Changing an antibody Fv against CbiX

The target was the cobalamin biosynthesis protein CbiX from Comamonadaceae.

Target sequence: MNPSFDSGTGVVLFAHGSRDPLWRLPIDAVAERMKATYPELPVAVAFLELTQPDLPSTIEQMMKQGLSHVRIVPMFLGVGRHAREDLPEIVHGLSEAYPQMRFELLPAMGEHPAMTSLMARIAAGHENPAIDI

Starting Fv: VH: QVQLVQSGAEVKKPGASVKVSCKASGYPFLVYKMEWVRQAPRQGLEWMGEIILHNGKARLNQKFKDRVTMTRDTSTSTVYMELSSLRSEDTAVYYCARSMWLISMDYWGQGTLVTVSS VL: DIVMTQTPLSLSVTPGQPASISCRSSQSLLEDDGSIFLYWYLHKPGQPPQLLIYEASNRASGVPDRFSGSGSGTDFTLKISRVEAEDVGVYYCMQGFDYPLTFGGGTKVEIK

Modelled complex:
């Protein structure tokens, strides 16, 4: 069942970058599954540093695609005090820099109750081959 | 490309004020913070404070709190640092540098020499 | 305020030889999420400071791989595997964990 979003909504999976080209593969896998499962929902991957594209470049590209609302999904297990203070400021800065675009910052992926439940099941040995990759 | 271009050197008398500008280009200015760092002759680097550019709120080193004002002009992508009640000990090169979360002071301005002398 | 203590105060290094600089903080720079708020800068003569290492061990863009950072908690090291002439300058560690941001006292690196 596809989630209901306003027309013109896209998703950015926001992650740490790395000089290691394999680092991004798990993030890309989420994006590819989203494209397959939710074909009407544009999705992109953006990185903080070291790996292209960065977050502002990704937002500019989404504006060119005609999107007006972006959900920013931090691909982190959790966040410390600095991230809790700074990520909202980054998103507020984006809102001021790109006033035609509306931004929504989600909680870190690892903090979502559904993700917590899934991680607990996998850690306890309840693996599904279809979930392995 | 990211550039931070600062205003030119200043010569001031004790008790005066100086306002140093830092014009940013090549990146989305409002997404970042701006740090101010100084270096007095034969001294190390000293952090003076920072300003969050989207809202203009500053965090100042308590050493300078009553004498430092940080502002920005979002229409020109320019940050300002004003230091008042100047003393000879304020003679230094003043730098702006940008930051965002985990990436602290990755690009710096060229520096502005402020000389305070009678 | 977090005090940052660098050693040594200066190094004179034969070109091609390694160099090592120590930085210690008066309290942990490790965040609960694993982020480490320790940074290394190089201030070359006639240039503004430049970022070398962020989060203790990550090289900034354009920094050669002969530079490496390590450490966690309160004890940090910058290593230059083979010092070159363009590496001359003053090296500073800096903590971004708590305000005010504070730098180490600097380590001057010279070619012998």
């Amino acid at each position: 069942m596809n989630p209901s979003f306003d027309s013109g909504t896209g998703v950015v999976l926001f992650a740490h970058g790395s000089r290691d080209p394999l680092w991004r593969l798990p993030i890309d896998a989420v994006a590819e599954r989203m494209k397959a499962t939710y074909p009407e929902l544009p999705v992109a991957v953006a990185f903080l540093e070291l790996t292209q594209p960065d977050l502002p470049s990704t937002i500019e590209q989404m504006m060119k695609q005609g999107l007006s609302h972006v959900r920013i999904v931090p691909m982190f297990l959790g966040v410390g005090r600095h991230a809790r203070e700074d990520l909202p400021e980054i998103v507020h800065g984006l809102s001021e820099a790109y006033p035609q675009m509306r931004f929504e910052l989600l909680p870190a992926m690892g903090e979502h109750p559904a993700m917590t439940s899934l991680m607990a099941r996998i850690a306890a040995g309840h693996e599904n081959p279809a979930i392995d990759i | 490309q990211v550039q931070l271009v600062q205003s030119g050197a200043e010569v001031k008398k004790p008790g005066a004020s100086v306002k140093v500008s830092c014009k940013a280009s090549g990146y989305p200015f409002l997404v970042y913070k701006m740090e101010w760092v100084r270096q007095a002759p034969r001294q190390g680097l000293e952090w003076m404070g920072e300003i969050i550019l989207h809202n203009g709120k500053a965090r100042l080193n308590q050493k300078f709190k009553d004498r430092v004002t940080m502002t920005r002009d979002t229409s020109t992508s320019t940050v300002y640092m004003e230091l008042s009640s100047l003393r000879s000990e304020d003679t230094a090169v003043y730098y702006c540098a940008r930051s965002m979360w985990l990436i602290s002071m990755d690009y710096w301005g060229q520096g502005t020499l402020v000389t305070v002398s009678s | 305020d977090i005090v940052m203590t660098q050693t040594p105060l200066s190094l004179s290094v034969t070109p091609g030889q390694p160099a090592s600089i120590s930085c210690r903080s008066s309290q942990s720079l490790l965040e609960d999420d694993g982020s480490i708020f320790l940074y290394w800068y190089l201030h070359k003569p006639g240039q503004p400071p430049q970022l070398l290492i962020y989060e203790a061990s990550n090289r900034a863009s354009g920094v050669p791989d002969r530079f490496s950072g390590s450490g966690s908690g309160t004890d940090f090291t910058l290593k230059i595997s083979r010092v070159e002439a363009e590496d001359v300058g003053v090296y500073y560690c800096m903590q971004g964990f708590d305000y005010p941001l504070t730098f180490g006292g600097g380590t001057k690196v010279e070619i012998k």

All structures and binding outcomes here were predicted by computation, and none was measured.

The first design combined H:L102P and L:E31I (H: and L: mark the binder's heavy and light chains, each numbered sequentially, and unprefixed residues are the target's). H:Leu102 in CDR-H3 had rested on Leu48. L:Glu31 in CDR-L1 had lain against the loop residues Gly80 and Arg81, hydrogen bonding to the Arg81 backbone and to His82. The pair was predicted to make the Fv bind far worse, so the starting design remained the incumbent. No reliable pose emerged. Isoleucine cannot supply glutamate's hydrogen bonds, and proline may have distorted CDR-H3, so either could have been responsible.

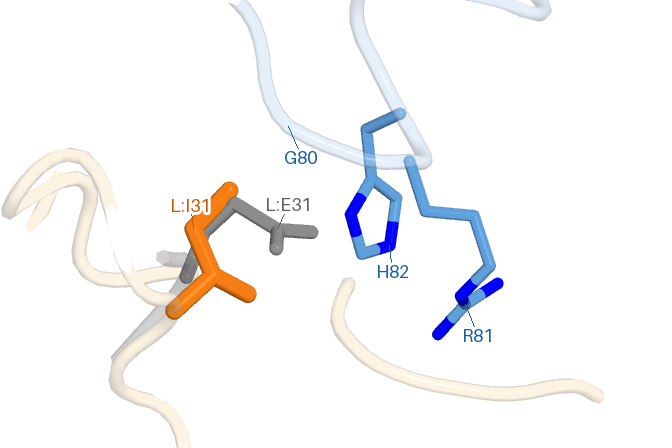
L:E31I is laid onto the earlier design's pose beside Gly80, Arg81 and His82, with the old side chain gray, the new one orange and target residues blue. In every panel, a dashed line is a polar contact in that particular model; the text counts only contacts that most of the models share.

Next came H:L30A with L:S35H. H:Leu30 in CDR-H1 had touched Glu96 and Ala97 on a target helix, while L:Ser35 in CDR-L1 had no consistent partner. Judged against the incumbent, this design's modelled hold was firmer, and both changes were kept. H:Ala30 sat against Gly93 and Glu96, and L:His35 reached His16. A small side chain may have fitted the helix more closely while a larger one bridged a gap, but their contributions were not separated.

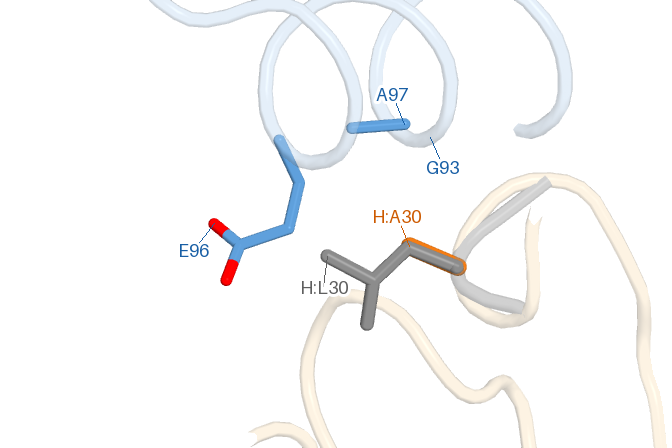
H:L30A is shown with Gly93, Glu96 and Ala97.

H:N55F was then paired with L:E31W. H:Asn55 in CDR-H2 had only grazed Glu89, whereas L:Glu31 had engaged the stretch from Gly80 to His82. The computed effect on binding was strongly unfavorable, and both were dropped. The Fv could not be placed with confidence. A bulky indole was plausibly a poor substitute for a carboxylate accepting hydrogen bonds, though the phenylalanine may have contributed.

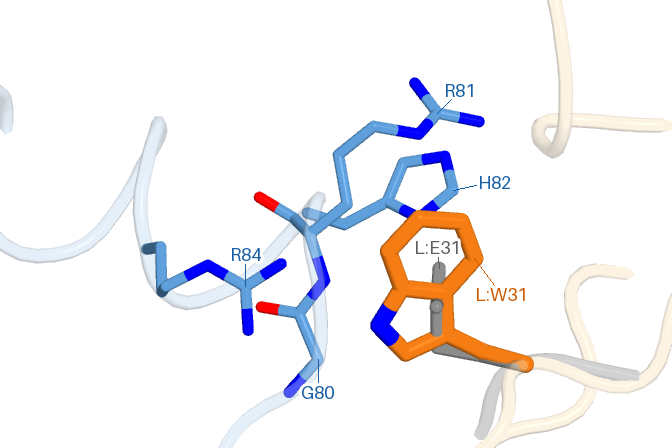
L:E31W is overlaid on the earlier design's pose near Gly80, Arg81, His82 and Arg84.

Another design joined H:K33Y to L:E31T. H:Lys33 in CDR-H1 had formed a salt bridge with Asp86, and L:Glu31 had bonded to the Arg81 backbone and His82. Together the changes sharply decreased predicted affinity, and the incumbent stayed. There was no trustworthy pose to inspect, but tyrosine lacks the charge for that salt bridge, and threonine was probably too short to stand in for glutamate.

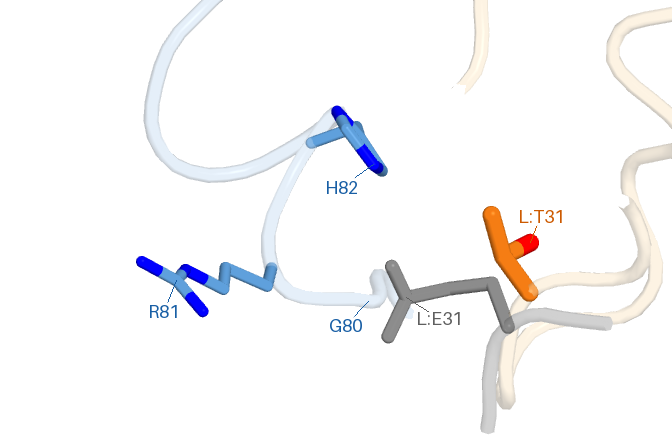
L:E31T appears beside Gly80, Arg81 and His82.

H:I52M was tried alone, at a CDR-H2 position where isoleucine had leaned on Glu89. It was predicted to make the Fv bind about the same and was not adopted. Methionine touched Glu89 too, which suggested that either hydrophobic shape could provide this contact.

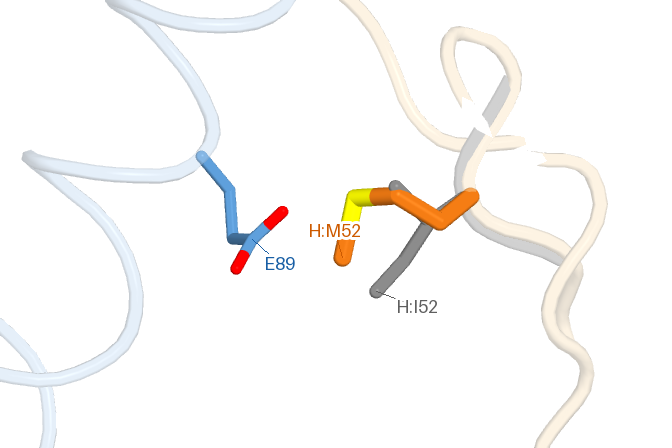
H:I52M is drawn next to Glu89.

H:K33R and L:E31Y followed, replacing the lysine paired with Asp86 and the glutamate bonded to Arg81 and His82. Relative to the incumbent, the predicted grip was far looser, and the design was discarded. Its placement on the target was uncertain. Since arginine preserved the positive charge, losing the glutamate seemed the likelier cause, although this pair could not establish that.

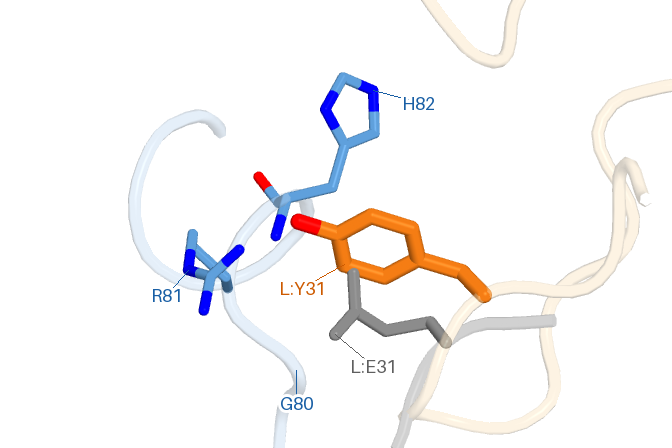
L:E31Y is shown with Gly80, Arg81 and His82.

The next design carried H:L53T and H:W101Y. H:Leu53 in CDR-H2 had made no lasting contact, while H:Trp101 in CDR-H3 had nestled among His16, Leu48, Phe76, Ala83, Asp86 and Leu87. The predicted effect on binding was favorable, and this became the incumbent. H:Tyr101 kept Leu48, Ala83, Asp86 and Leu87, gave up His16 and Phe76, and added His82. H:Thr53 found no regular partner, and L:Tyr54 lost a hydrogen bond to Glu49. The smaller aromatic ring may have suited this partly polar pocket, but an indirect effect of the threonine was also possible.

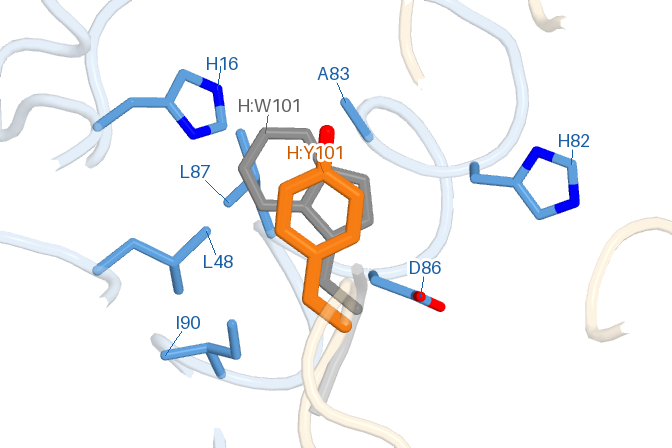
H:W101Y is shown among His16, Leu48, His82, Ala83, Asp86, Leu87 and Ile90.

H:Y101Q and L:H35V then replaced the tyrosine in that pocket and the histidine that had touched and hydrogen bonded to His16. The changes greatly decreased computed affinity, and neither was retained. H:Gln101 reached only Leu48 and Asp86, and L:Val35 had no stable contact. A flexible amide probably filled the space beside Ala83 and Leu87 less well than a ring, and losing the histidine's bond may have added to the cost.

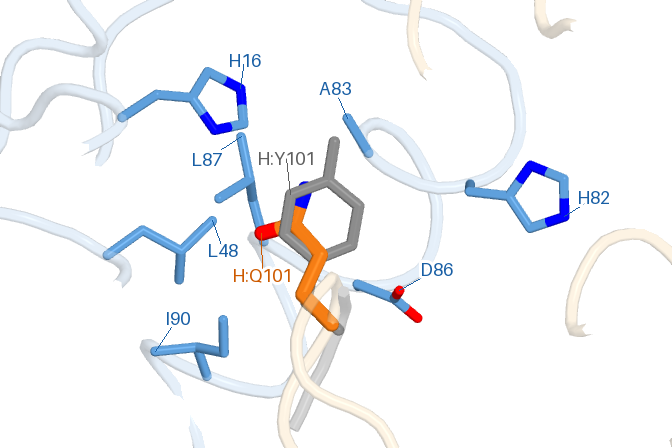
H:Y101Q appears with target residues including Leu48, Ala83, Asp86 and Leu87.

H:Y101P came with L:F37N. H:Tyr101 had occupied the pocket around Leu48 and Leu87, and L:Phe37 in CDR-L1 had pressed against His82. The pair made the Fv bind far worse in the prediction, leaving the incumbent in place. No dependable complex was obtained. Removing both rings presumably cost much of the packing around His82, and proline may also have bent CDR-H3.

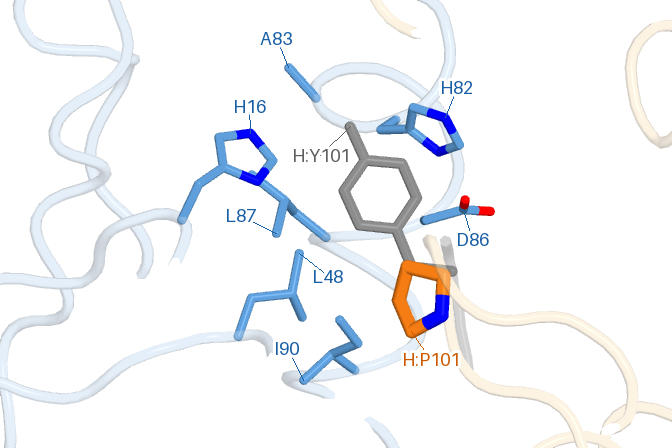
H:Y101P is drawn with target residues including Leu48, His82, Asp86 and Leu87.

The following design combined H:H54K and L:Y54I. H:His54 in CDR-H2 had hydrogen bonded to Glu89 and lain along Glu89, His92, Gly93 and Glu96, while the framework residue L:Tyr54 had covered Glu49 and Leu50. Its modelled hold was looser than the incumbent's, so it was set aside. H:Lys54 touched only Glu89 and His92, with no salt bridge despite the nearby acids. L:Ile54 kept the tyrosine's neighbors, but the backbone hydrogen bond between L:Arg59 and Arg19 disappeared. Histidine's flat shape may have mattered more on this helix than added charge, though the light chain change could also explain the result.

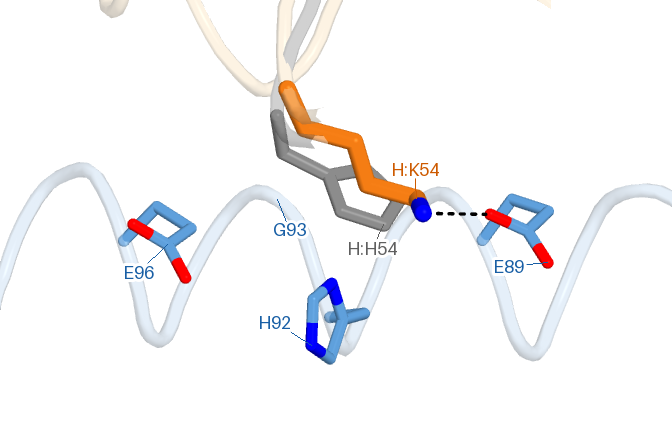
H:H54K is shown beside Glu89, His92, Gly93 and Glu96.

H:Y101I by itself replaced the ring that had contacted Leu48, His82, Ala83, Asp86 and Leu87. Its predicted effect on binding was strongly unfavorable, and tyrosine stayed. Isoleucine retained Leu48, Ala83 and Asp86 but missed His82 and Leu87. Hydrophobicity alone was apparently insufficient, and the pocket seemed to need the reach and flat face shared by tyrosine and tryptophan.

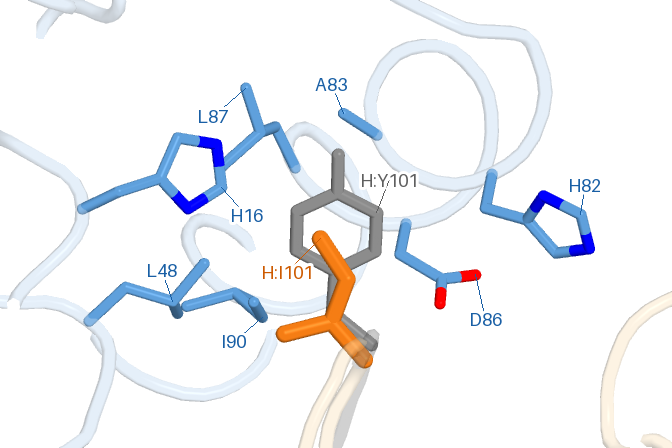
H:Y101I appears with target residues including Leu48, His82, Ala83 and Leu87.

L:E31M and L:F97D were tested together. L:Glu31 had touched Gly80 and bonded to the Arg81 backbone and His82. L:Phe97 in CDR-L3 had rested on His82, with backbone hydrogen bonds to Arg81 and His82. The changes greatly decreased expected affinity and were rejected. L:Asp97 kept the backbone bonds and added a salt bridge to Arg81 and a hydrogen bond to His82. However, L:Met31 merely touched His82, and L:Asp98 lost its own salt bridge to Arg81. The new acid may simply have taken its neighbor's partner, without compensating for the missing glutamate.

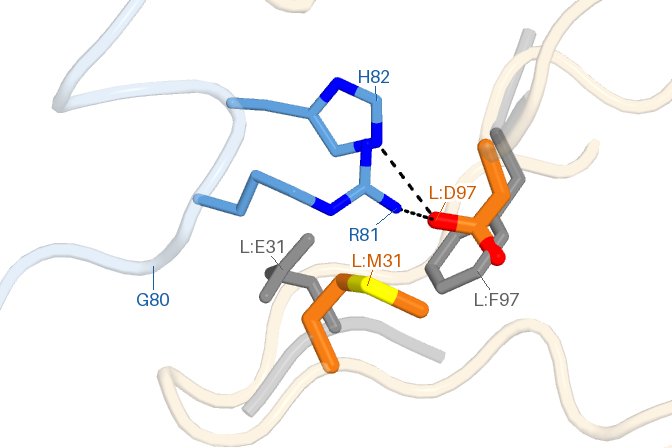
L:F97D and L:E31M are drawn with Gly80, Arg81 and His82.

Then came H:P28N with L:G96I. H:Pro28 in CDR-H1 had sat against Pro56, and L:Gly96 in CDR-L3 had just brushed His82. The pair was predicted to make the Fv bind worse and was not kept. H:Asn28 still met Pro56 and hydrogen bonded to Tyr98, L:Ile96 made a backbone hydrogen bond with His82, and H:Val31 lost contact with Gly93. These contacts did not readily explain the decline.

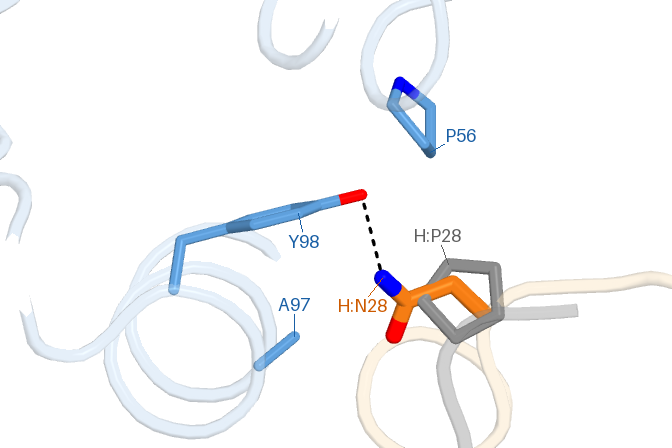
H:P28N is shown near Pro56, Ala97 and Tyr98.

H:P28T, on its own, replaced the same proline beside Pro56. Against the incumbent, the predicted hold was firmer, and the change was carried forward. H:Thr28 kept the Pro56 contact, while H:Met100 in CDR-H3 gained one with Leu48. The local contacts offered no clear reason, though threonine may have let the heavy chain settle a little differently.

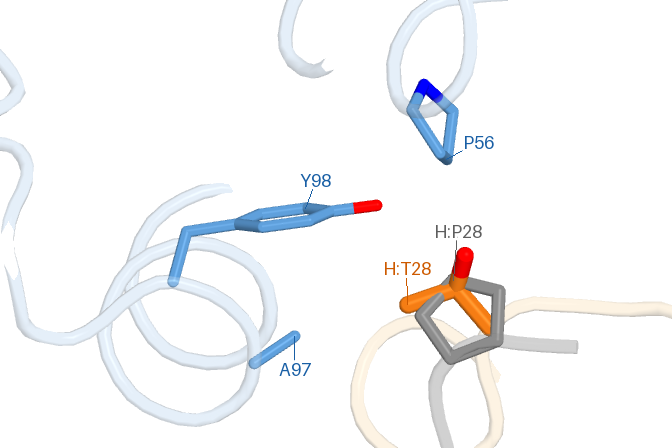
H:P28T appears with Pro56, Ala97 and Tyr98.

L:F37D put an acid where phenylalanine had lain against His82. The computed effect on binding was strongly unfavorable, so phenylalanine remained. L:Asp37 touched and hydrogen bonded to His82 and formed a salt bridge with Arg81. CDR-H3 gained some contacts, but L:Glu31 stopped packing against Gly80 and Arg81, and H:Met100 left Leu48. The new polar bonds apparently could not replace the ring, and another acid near L:Glu31 may have disturbed that residue's fit.

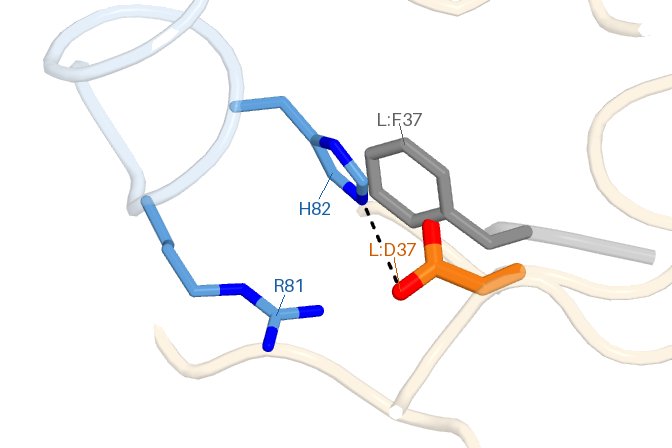
L:F37D is drawn beside Arg81 and His82.

L:E31H changed only the glutamate that had contacted Gly80 and Arg81 and bonded to His82. It sharply decreased predicted affinity, and the incumbent stood. No convincing pose was found. This showed that a substitution here could do the damage alone. Along with the paired designs bearing isoleucine, tryptophan, threonine, tyrosine or methionine, it suggested that the loop favored a well-placed carboxylate.

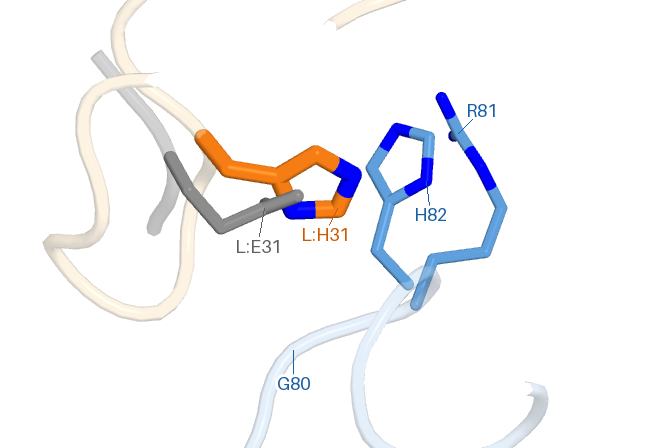
L:E31H is shown with Gly80, Arg81 and His82.

L:D33N was combined with L:Y54W. L:Asp33 in CDR-L1 had touched Val79 and Gly80 and bonded to the Gly80 backbone, while L:Tyr54 had covered Glu49 and Leu50 and, in this incumbent, hydrogen bonded to Glu49. The modelled grip was far looser than the incumbent's, and neither change was kept. L:Asn33 touched only Val79, and L:Trp54 preserved the packing without the hydrogen bond. Both swaps looked conservative, but an amide is a weaker acceptor than a carboxylate and tryptophan has no hydroxyl, so either could have contributed.

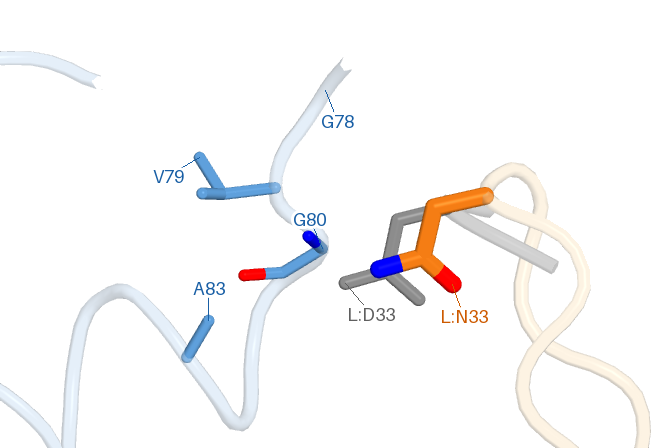
L:D33N appears beside Gly78, Val79, Gly80 and Ala83.

The best design overall carried H:P28T, H:L30A, H:L53T, H:W101Y and L:S35H. It was predicted to bind far better than the starting Fv, with moderate confidence in the modelled interface.

Final Fv: VH: QVQLVQSGAEVKKPGASVKVSCKASGYTFAVYKMEWVRQAPRQGLEWMGEIITHNGKARLNQKFKDRVTMTRDTSTSTVYMELSSLRSEDTAVYYCARSMYLISMDYWGQGTLVTVSS VL: DIVMTQTPLSLSVTPGQPASISCRSSQSLLEDDGHIFLYWYLHKPGQPPQLLIYEASNRASGVPDRFSGSGSGTDFTLKISRVEAEDVGVYYCMQGFDYPLTFGGGTKVEIK

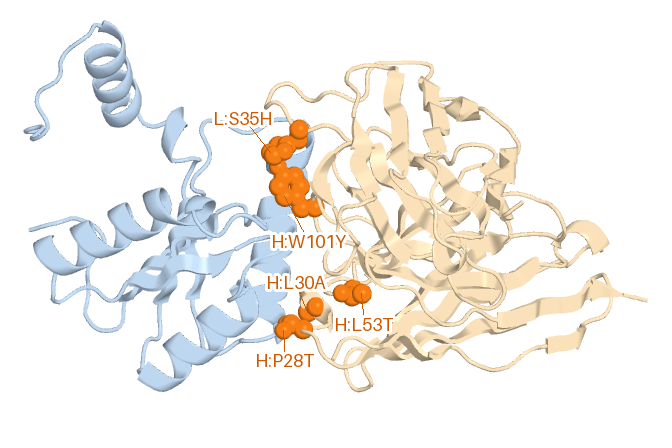
The whole final complex is shown with the target pale blue, the binder pale orange and the side chains that differ from the start as orange spheres.

For this target, the predictions favored a binder that held the stretch from Val79 to His82 with acids and aromatic rings. L:Glu31 and L:Phe37 had the clearest support, accompanied by L:Asp33 at the Gly80 backbone, L:Phe97 on His82 and L:Asp98 paired with Arg81. They also favored an aromatic residue at H:101, tyrosine in the best design, reaching across Leu48, His82, Ala83, Asp86 and Leu87.

Around that core, threonine was preferred to proline at H:28. A small side chain at H:30 and a histidine at L:35 facing His16 were favored as a pair, and the best design retained H:His54 on the helix and L:Tyr54 at Glu49. The predictions argued against replacing L:Glu31, putting a nonaromatic residue at H:101, or trading the rings on His82 for acids, even when the trade produced a new salt bridge.